The target is a DUF2524 family protein from Bacillaceae, possibly a single domain of it.

Target sequence: MPLNHFEHVTEQLAQAKQAVERMQENQTGFAEAQQHVKIAEEALNELIHDPDLNSKTDQKEIQRASDLLRLIVETYQASN

Starting nanobody (VHH) sequence: DVQLVESGGGLVQAGGSLRLSCAASGFTVRDASMYWGRQAPGKGREWVSFITDDEGWTAYASSVKGRFTISRDNAKNTLYLQMNNLKPEDTALYYCAKPGGGLYSSEHDSWGQGTQVTVSS

Predicted structure:
């Protein structure tokens, strides 16, 4: 079975989280972290705003992903 | 109605430990992502720790990573923050929170009144 779109969103969130954490630890890689954050934001926004994708996704899972993305963004902004 | 009541704060010497509790009502802790935040005197609010409803993801602010642990007890409908190796810069009002559904905003989050943690050197 191919990855569904929500699995793609969670993968991008994990990559964004890791990139932001590496940026904080190393005090470098700010552009890389920003790019991963943007990719994760775009993936989640596509899921939320596409009626077909949204209707196929548990809204509790969407809320969990949104809460995590907000935390990642706030961490990036506080470090940059 | 969502209510969050924090407890377990106090005065502790640097290097010490405290465990904060957050008793929740009006929703089931098992079904919600939750976080701890804090506000130091003269500073804005900062998030500290986050846990998803399935405990699949936890996250910590870099300043507390390795020292603080978020957890919950679903039977007691309670969220916890174990704080070890406390430092004076951890001094703050600590509050637990339930996200309110906003994508990029804490505007609709529910917060408790908080519990004061004061770490002396």
């Amino acid at each position: 079975m191919p990855l569904n779109h929500f699995e793609h969103v969670t993968e991008q969130l994990a990559q964004a989280k890791q990139a932001v954490e590496r940026m904080q630890e190393n005090q470098t890689g700010f552009a890389e972290a920003q790019q991963h954050v943007k990719i994760a934001e775009e993936a989640l926004n596509e899921l939320i705003h596409d009626p077909d994708l949204n209707s196929k996704t548990d809204q509790k899972e969407i809320q969990r992903a949104s809460d995590l993305l907000r935390l990642i963004v706030e961490t990036y902004q506080a470090s940059n | 109605d969502v209510q969050l009541v924090e407890s377990g704060g106090g005065l502790v010497q640097a290097g010490g430990s405290l465990r904060l509790s957050c008793a929740a009502s009006g929703f089931t802790v098992r079904d919600a992502s939750m976080y701890w935040g804090r506000q130091a005197p003269g500073k804005g609010r900062e998030w500290v720790s986050f846990i998803t409803d399935d405990e699949g993801w936890t996250a910590y602010a870099s300043s507390v990573k390795g020292r603080f642990t978020i957890s919950r007890d679903n039977a007691k409908n309670t969220l916890y923050l174990q704080m070890n190796n406390l430092k004076p810069e951890d001094t703050a009002l600590y509050y637990c929170a339930k996200p309110g559904g906003g994508l990029y905003s804490s505007e609709h989050d529910s917060w408790g009144q908080g519990t004061q943690v004061t770490v002396s050197s």

Every structure and binding outcome here comes from computation, not from experiment.

The first mutant is F50M+P99Y+Y104L, with one swap in CDR2 and two in CDR3. The starting nanobody has no reliable placement, so the old residues have no contacts to describe. Computed against the start, the outcome is strongly positive for binding, and this mutant becomes the reference. M50 rests on target R70 and L71, Y99 on D67 and R70, and L104 among E41, L69, R70 and V73. Methionine and leucine plausibly fit these partly nonpolar surfaces better than rings do, though this mutant alone cannot divide the credit.

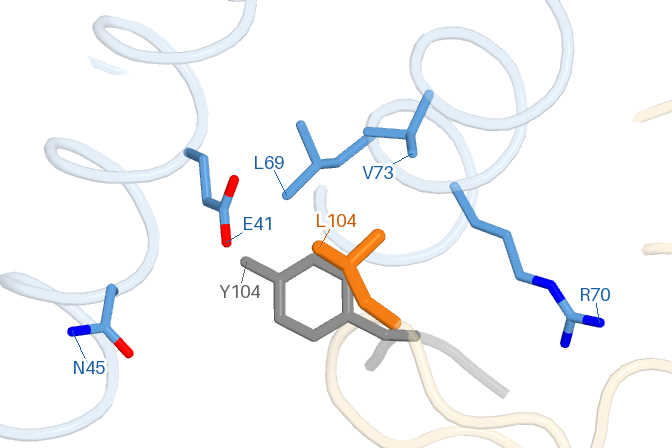
Y104L beside target E41, L69, R70 and V73, with the old side chain gray, the new one orange and target residues blue. The close-ups each come from a single predicted structure, whose polar contacts are dashed; the discussion ignores those that don't recur across predictions.

S33K+W57I+D109Y changes all three binding loops. S33 hydrogen-bonds to target D67, W57 lies against K17 and L68, and D109 forms a salt bridge with R70. As a result of these swaps, predicted affinity falls sharply. The binder no longer settles in a dependable position, perhaps because two polar anchors go at once.

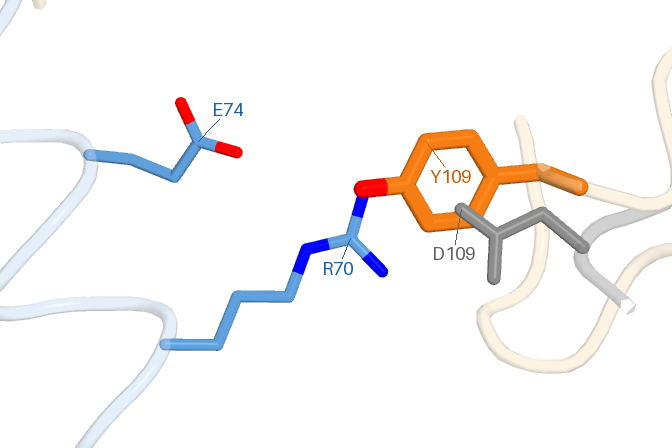
D109Y, overlaid on the reference pose, near target R70 and E74.

Y99G removes the ring that lies against target D67 and R70. Against the reference, it is predicted to leave binding about unchanged, and it is not kept. G99 only grazes R70, which suggests that the ring's contacts bring little net benefit.

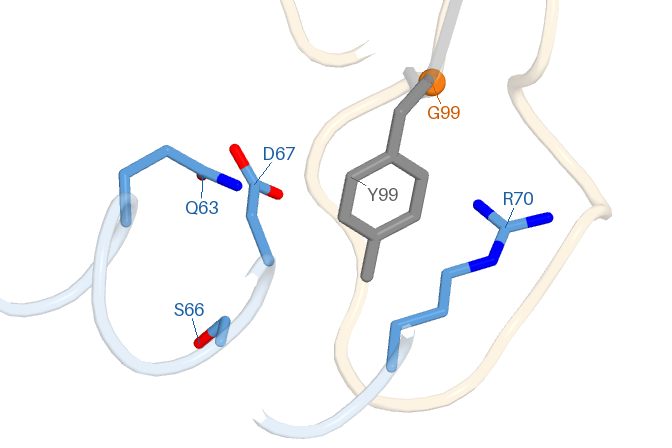
Y99G with target Q63, S66, D67 and R70.

Y99P replaces the same tyrosine, on target D67 and R70, with the original proline. The computed outcome is positive for binding, and this becomes the reference. P99 hardly reaches R70, but binder S62 gains a backbone-to-backbone hydrogen bond with target A78, and binder L103 now meets target S66. Since glycine brings no gain, proline probably helps by constraining CDR3 rather than just by being small.

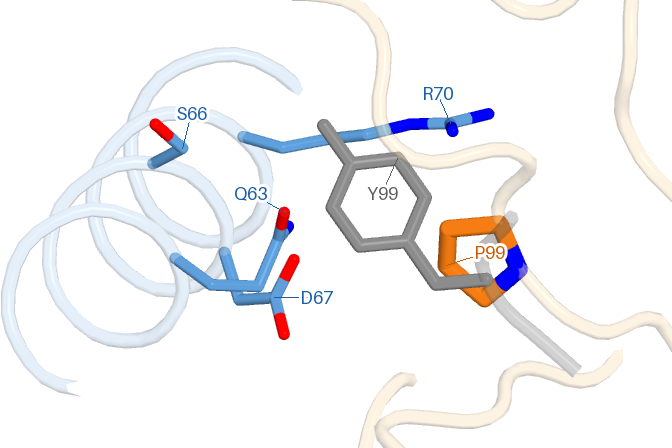
Y99P with target Q63, S66, D67 and R70.

S33T+T58N+P99K alters the serine bonded to target D67, a threonine skimming K17 and L71, and the proline near R70. Modelled affinity decreases greatly as a result. T33 keeps the hydrogen bond, N58 has no lasting contact, and K99 forms a salt bridge with D67. However, K99 also puts a positive charge beside R70, which loses its hydrogen bond to binder Y35. That disturbance may outweigh the new bridge.

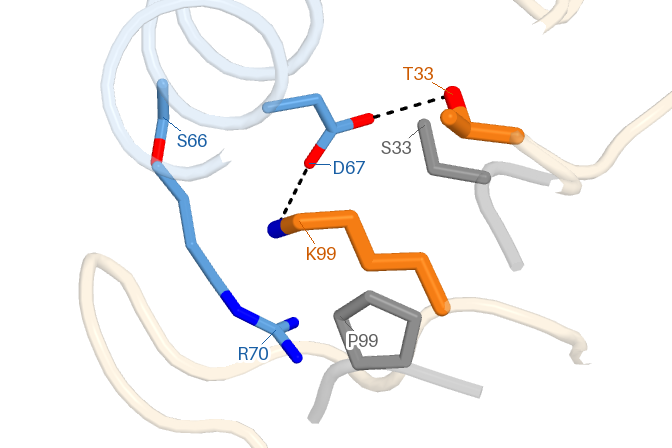
P99K and S33T near target S66, D67 and R70.

In S33H+L103N+S106E, the old S33 bonds to target D67, L103 nestles against L44, N45, I48 and S66, and S106 brushes R70. The mutant is predicted to be a much poorer binder than the reference, with no trustworthy placement. Asparagine is likely too polar for the leucine's mostly hydrophobic patch, and histidine may crowd D67.

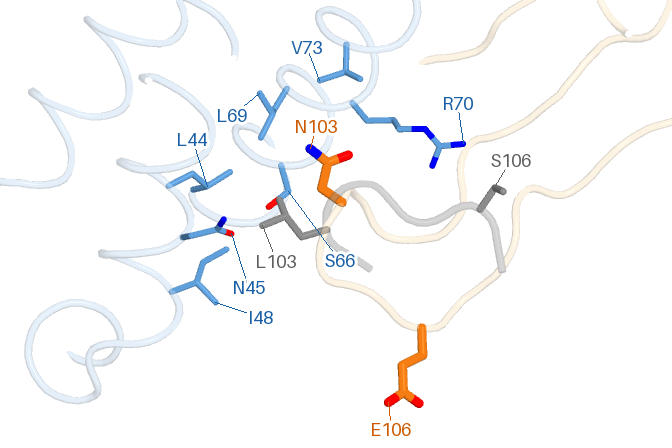
L103N and S106E with target L44, N45, I48, S66 and R70.

M50D+E55Y+D109T replaces the methionine on target L71, a glutamate just reaching R64, and the aspartate paired with R70. The computed result is strongly negative for binding. No reliable complex emerges, plausibly because a charge lands by nonpolar L71 while the R70 salt bridge disappears.

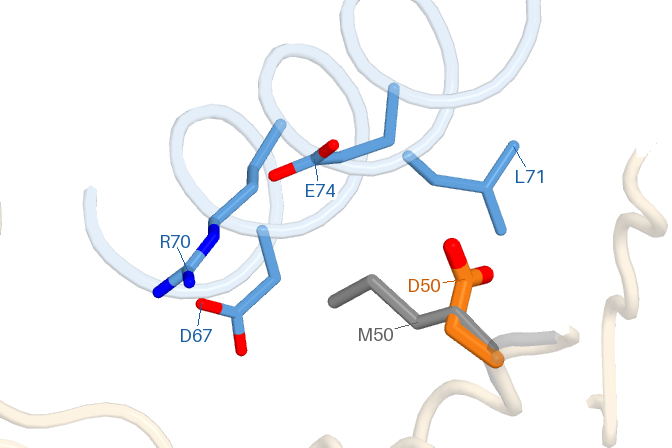
M50D, overlaid on the reference pose, with target D67, R70, L71 and E74.

S33L+D53L+S105L puts leucines where S33 bonds to target D67, D53 pairs with R64, and S105 grazes R70. With these swaps, expected affinity drops steeply. L33 and L53 still touch the target but cannot make the polar bonds, and L105 finds no steady partner. Binder T52 and P99 gain packing, but the binder's Y35, S62 and L103 lose their links to target R70, A78 and L44, respectively. Extra nonpolar contact seems a poor substitute for matched polar pairs.

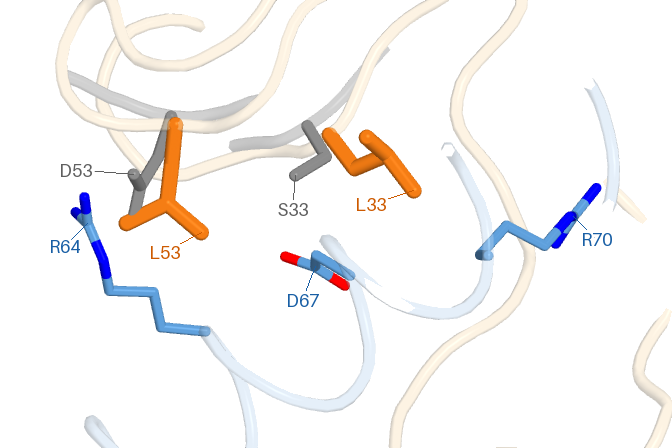
S33L and D53L beside target R64, D67 and R70.

M50F+L104F+S106D changes the methionine on target L71, the leucine among E41, L69, R70 and V73, and a serine at the edge of R70. Against the reference, it is predicted to bind far more weakly. The binder cannot be placed with confidence, and the rigid rings may fit badly where aliphatic chains sit in the reference.

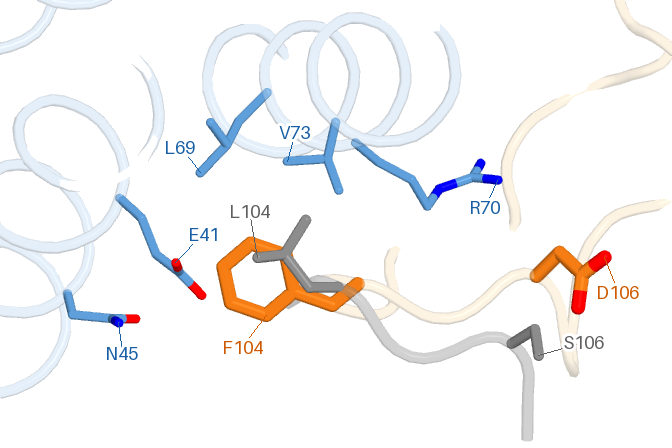
L104F and S106D with target E41, L69, R70 and V73.

L104Y restores the starting tyrosine in place of the leucine touching target E41, L69, R70 and V73. Computed on its own, this swap is strongly negative for binding. Y104 hydrogen-bonds to E41 and still meets V73, but lets go of L69 and R70. Despite some new packing elsewhere, the binder also loses its S33 and S62 hydrogen bonds to target D67 and A78. The larger ring appears to unseat the interface, which supports a role for Y104L in the first mutant's gain.

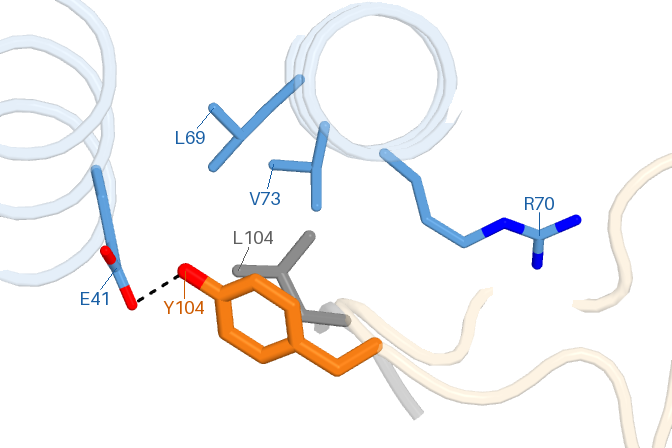
L104Y among target E41, L69, R70 and V73.

P99V+G101I+S106R alters three lightly engaged CDR3 residues, with P99 and S106 near target R70 and G101 near Q63. Predicted affinity roughly holds, and the reference stays. V99 leans on R70, I101 still only skims Q63, and the backbone of binder G102 bonds to target S66. R106 forms a salt bridge with target E74 but sits near the like-charged R70, so gains and costs may cancel.

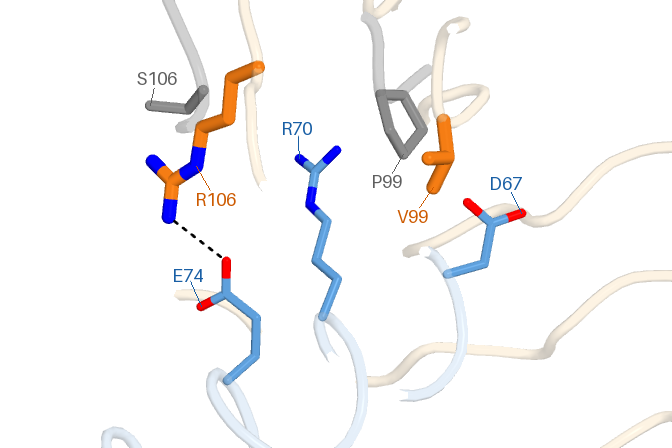
S106R and P99V with target D67, R70 and E74.

D53E lengthens the CDR2 acid that pairs with target R64. It is predicted to leave the nanobody an essentially unchanged binder and is not carried forward. E53 bridges to both K60 and R64 of the target. The added bridge may be offset by the cost of ordering a longer side chain.

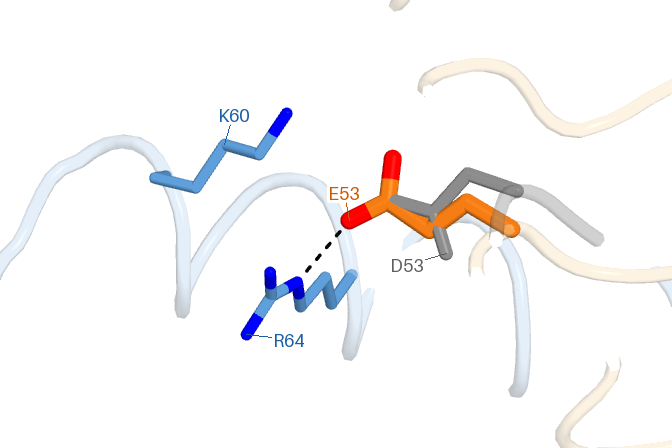
D53E beside target K60 and R64.

G101D adds an acid where CDR3 only brushes target Q63. Compared with the reference, the computed effect on binding is strongly negative. D101 itself makes little contact. Binder D54 gains a salt bridge to target R64 and binder G100 a backbone bond to Q63, but S33 and Y35 lose their hydrogen bonds to target D67 and R70. Isoleucine is tolerated here in a combined mutant, so charge is a likelier cause than the loss of glycine.

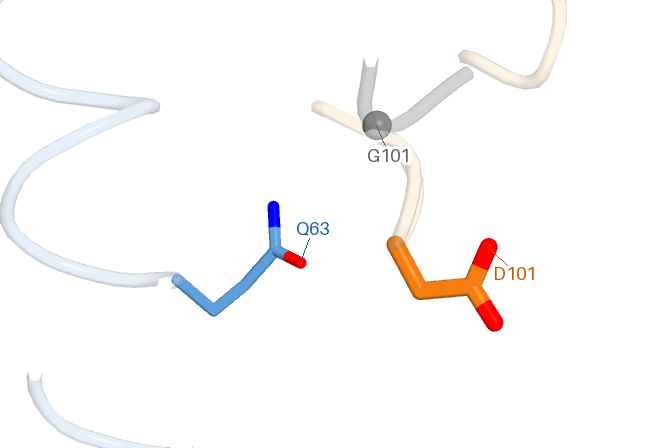
G101D next to target Q63.

S105W puts a large ring in place of a serine that scarcely meets target R70. As a result, modelled affinity decreases sharply. W105 reaches target V73 and binder W57 reaches A14, but binder L103 comes off L44 and N45, and S62 loses its bond to A78. Making room for tryptophan probably pulls CDR3 out of its seat.

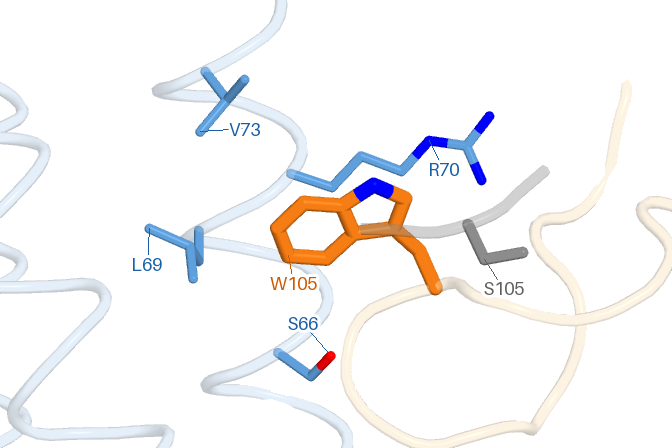
S105W, with the reference binder overlaid on the mutant's pose, near target S66, L69, R70 and V73.

T52Y+P99W+S105Q enlarges three residues with only glancing contacts, T52 to target L71 and the others to R70. The prediction is a much poorer binder. It has no well-defined position on the target, suggesting that light contact need not mean room for a big side chain.

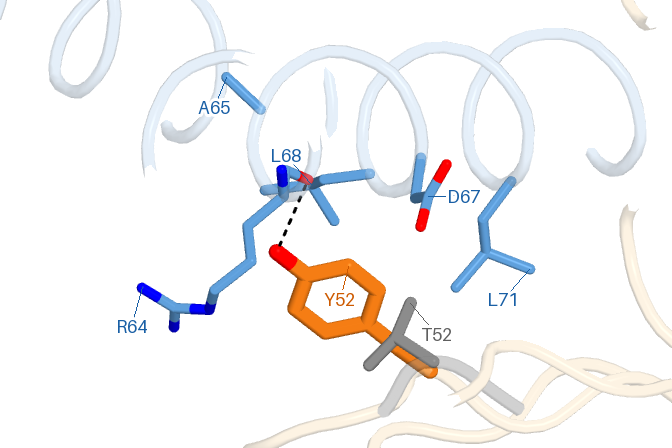
T52Y with target R64, D67, L68 and L71.

D109M replaces only the aspartate that forms a salt bridge with target R70. The computed outcome is strongly negative for binding. With no dependable placement left after this single swap, the charge pair looks like a central anchor, consistent with both earlier mutants that remove D109.

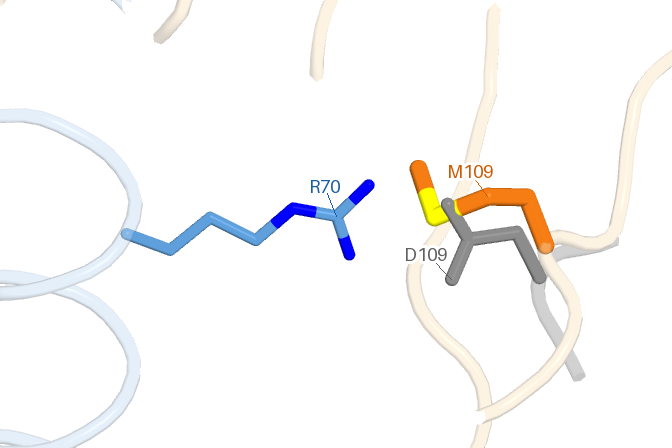
D109M, overlaid on the reference pose, beside target R70.

T52V+D54N+W57F changes CDR2, where T52 grazes target L71, D54 has no stable contact, and W57 lies on K17 and L68. As a result, predicted affinity increases, and the mutant becomes the reference. V52 fits against D67, L68 and L71, N54 brushes R64, and F57 keeps the K17 contact. Binder L103 also gains target L69. Valine trades threonine's hydroxyl for a methyl at similar size, which likely suits the two leucines, although no mutant isolates it.

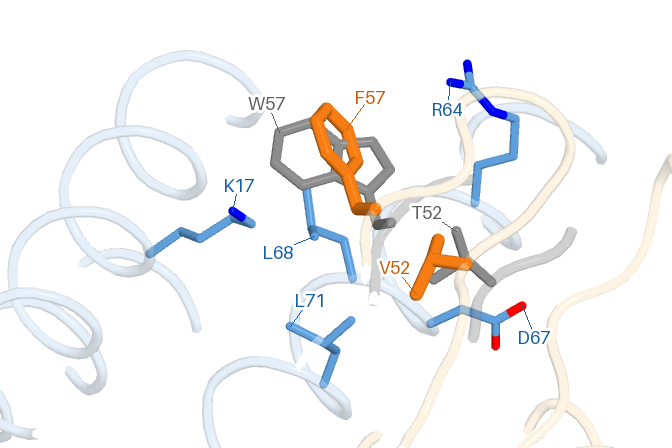
W57F and T52V with target K17, D67, L68 and L71.

This is the best design overall, predicted to bind far better than the start. It carries F50M+T52V+D54N+W57F+Y104L.

Final sequence: DVQLVESGGGLVQAGGSLRLSCAASGFTVRDASMYWGRQAPGKGREWVSMIVDNEGFTAYASSVKGRFTISRDNAKNTLYLQMNNLKPEDTALYYCAKPGGGLLSSEHDSWGQGTQVTVSS

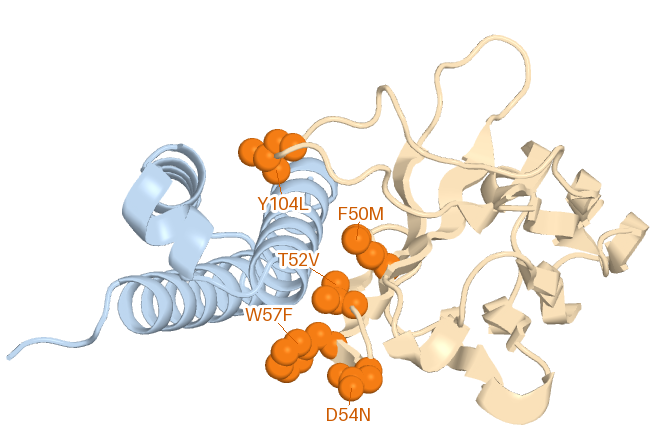
The final complex, with the target pale blue, the binder pale orange and side chains that differ from the start as orange spheres.

The predictions favor a binder that meets the target's charged helical residues with matched polar partners: D109 and Y35 for R70, a small hydroxyl side chain at 33 for D67, and either acid at 53 for R64. Around these, they favor aliphatic side chains, with L103 on target L44 and I48, L104 on L69 and V73, and M50 and V52 around L71. Proline is the preferred residue tried at 99. The binder's framework extends the interface, with W47 against target E74, T75 and A78, with Y60, S62 and K65 hydrogen-bonding to Q24, and with S62 also bonding to the A78 backbone.

The clearest things to avoid, from single swaps, are losing the acid at binder position 109 and placing tyrosine at 104, tryptophan at 105 or aspartate at 101. Combined mutants argue, less certainly, against bulk at 33 or 52, charge at 50 or 99, and a polar residue at 103. Throughout, the predictions favor keeping the hydrogen bonds to target D67 and R70 over adding new contacts at their expense.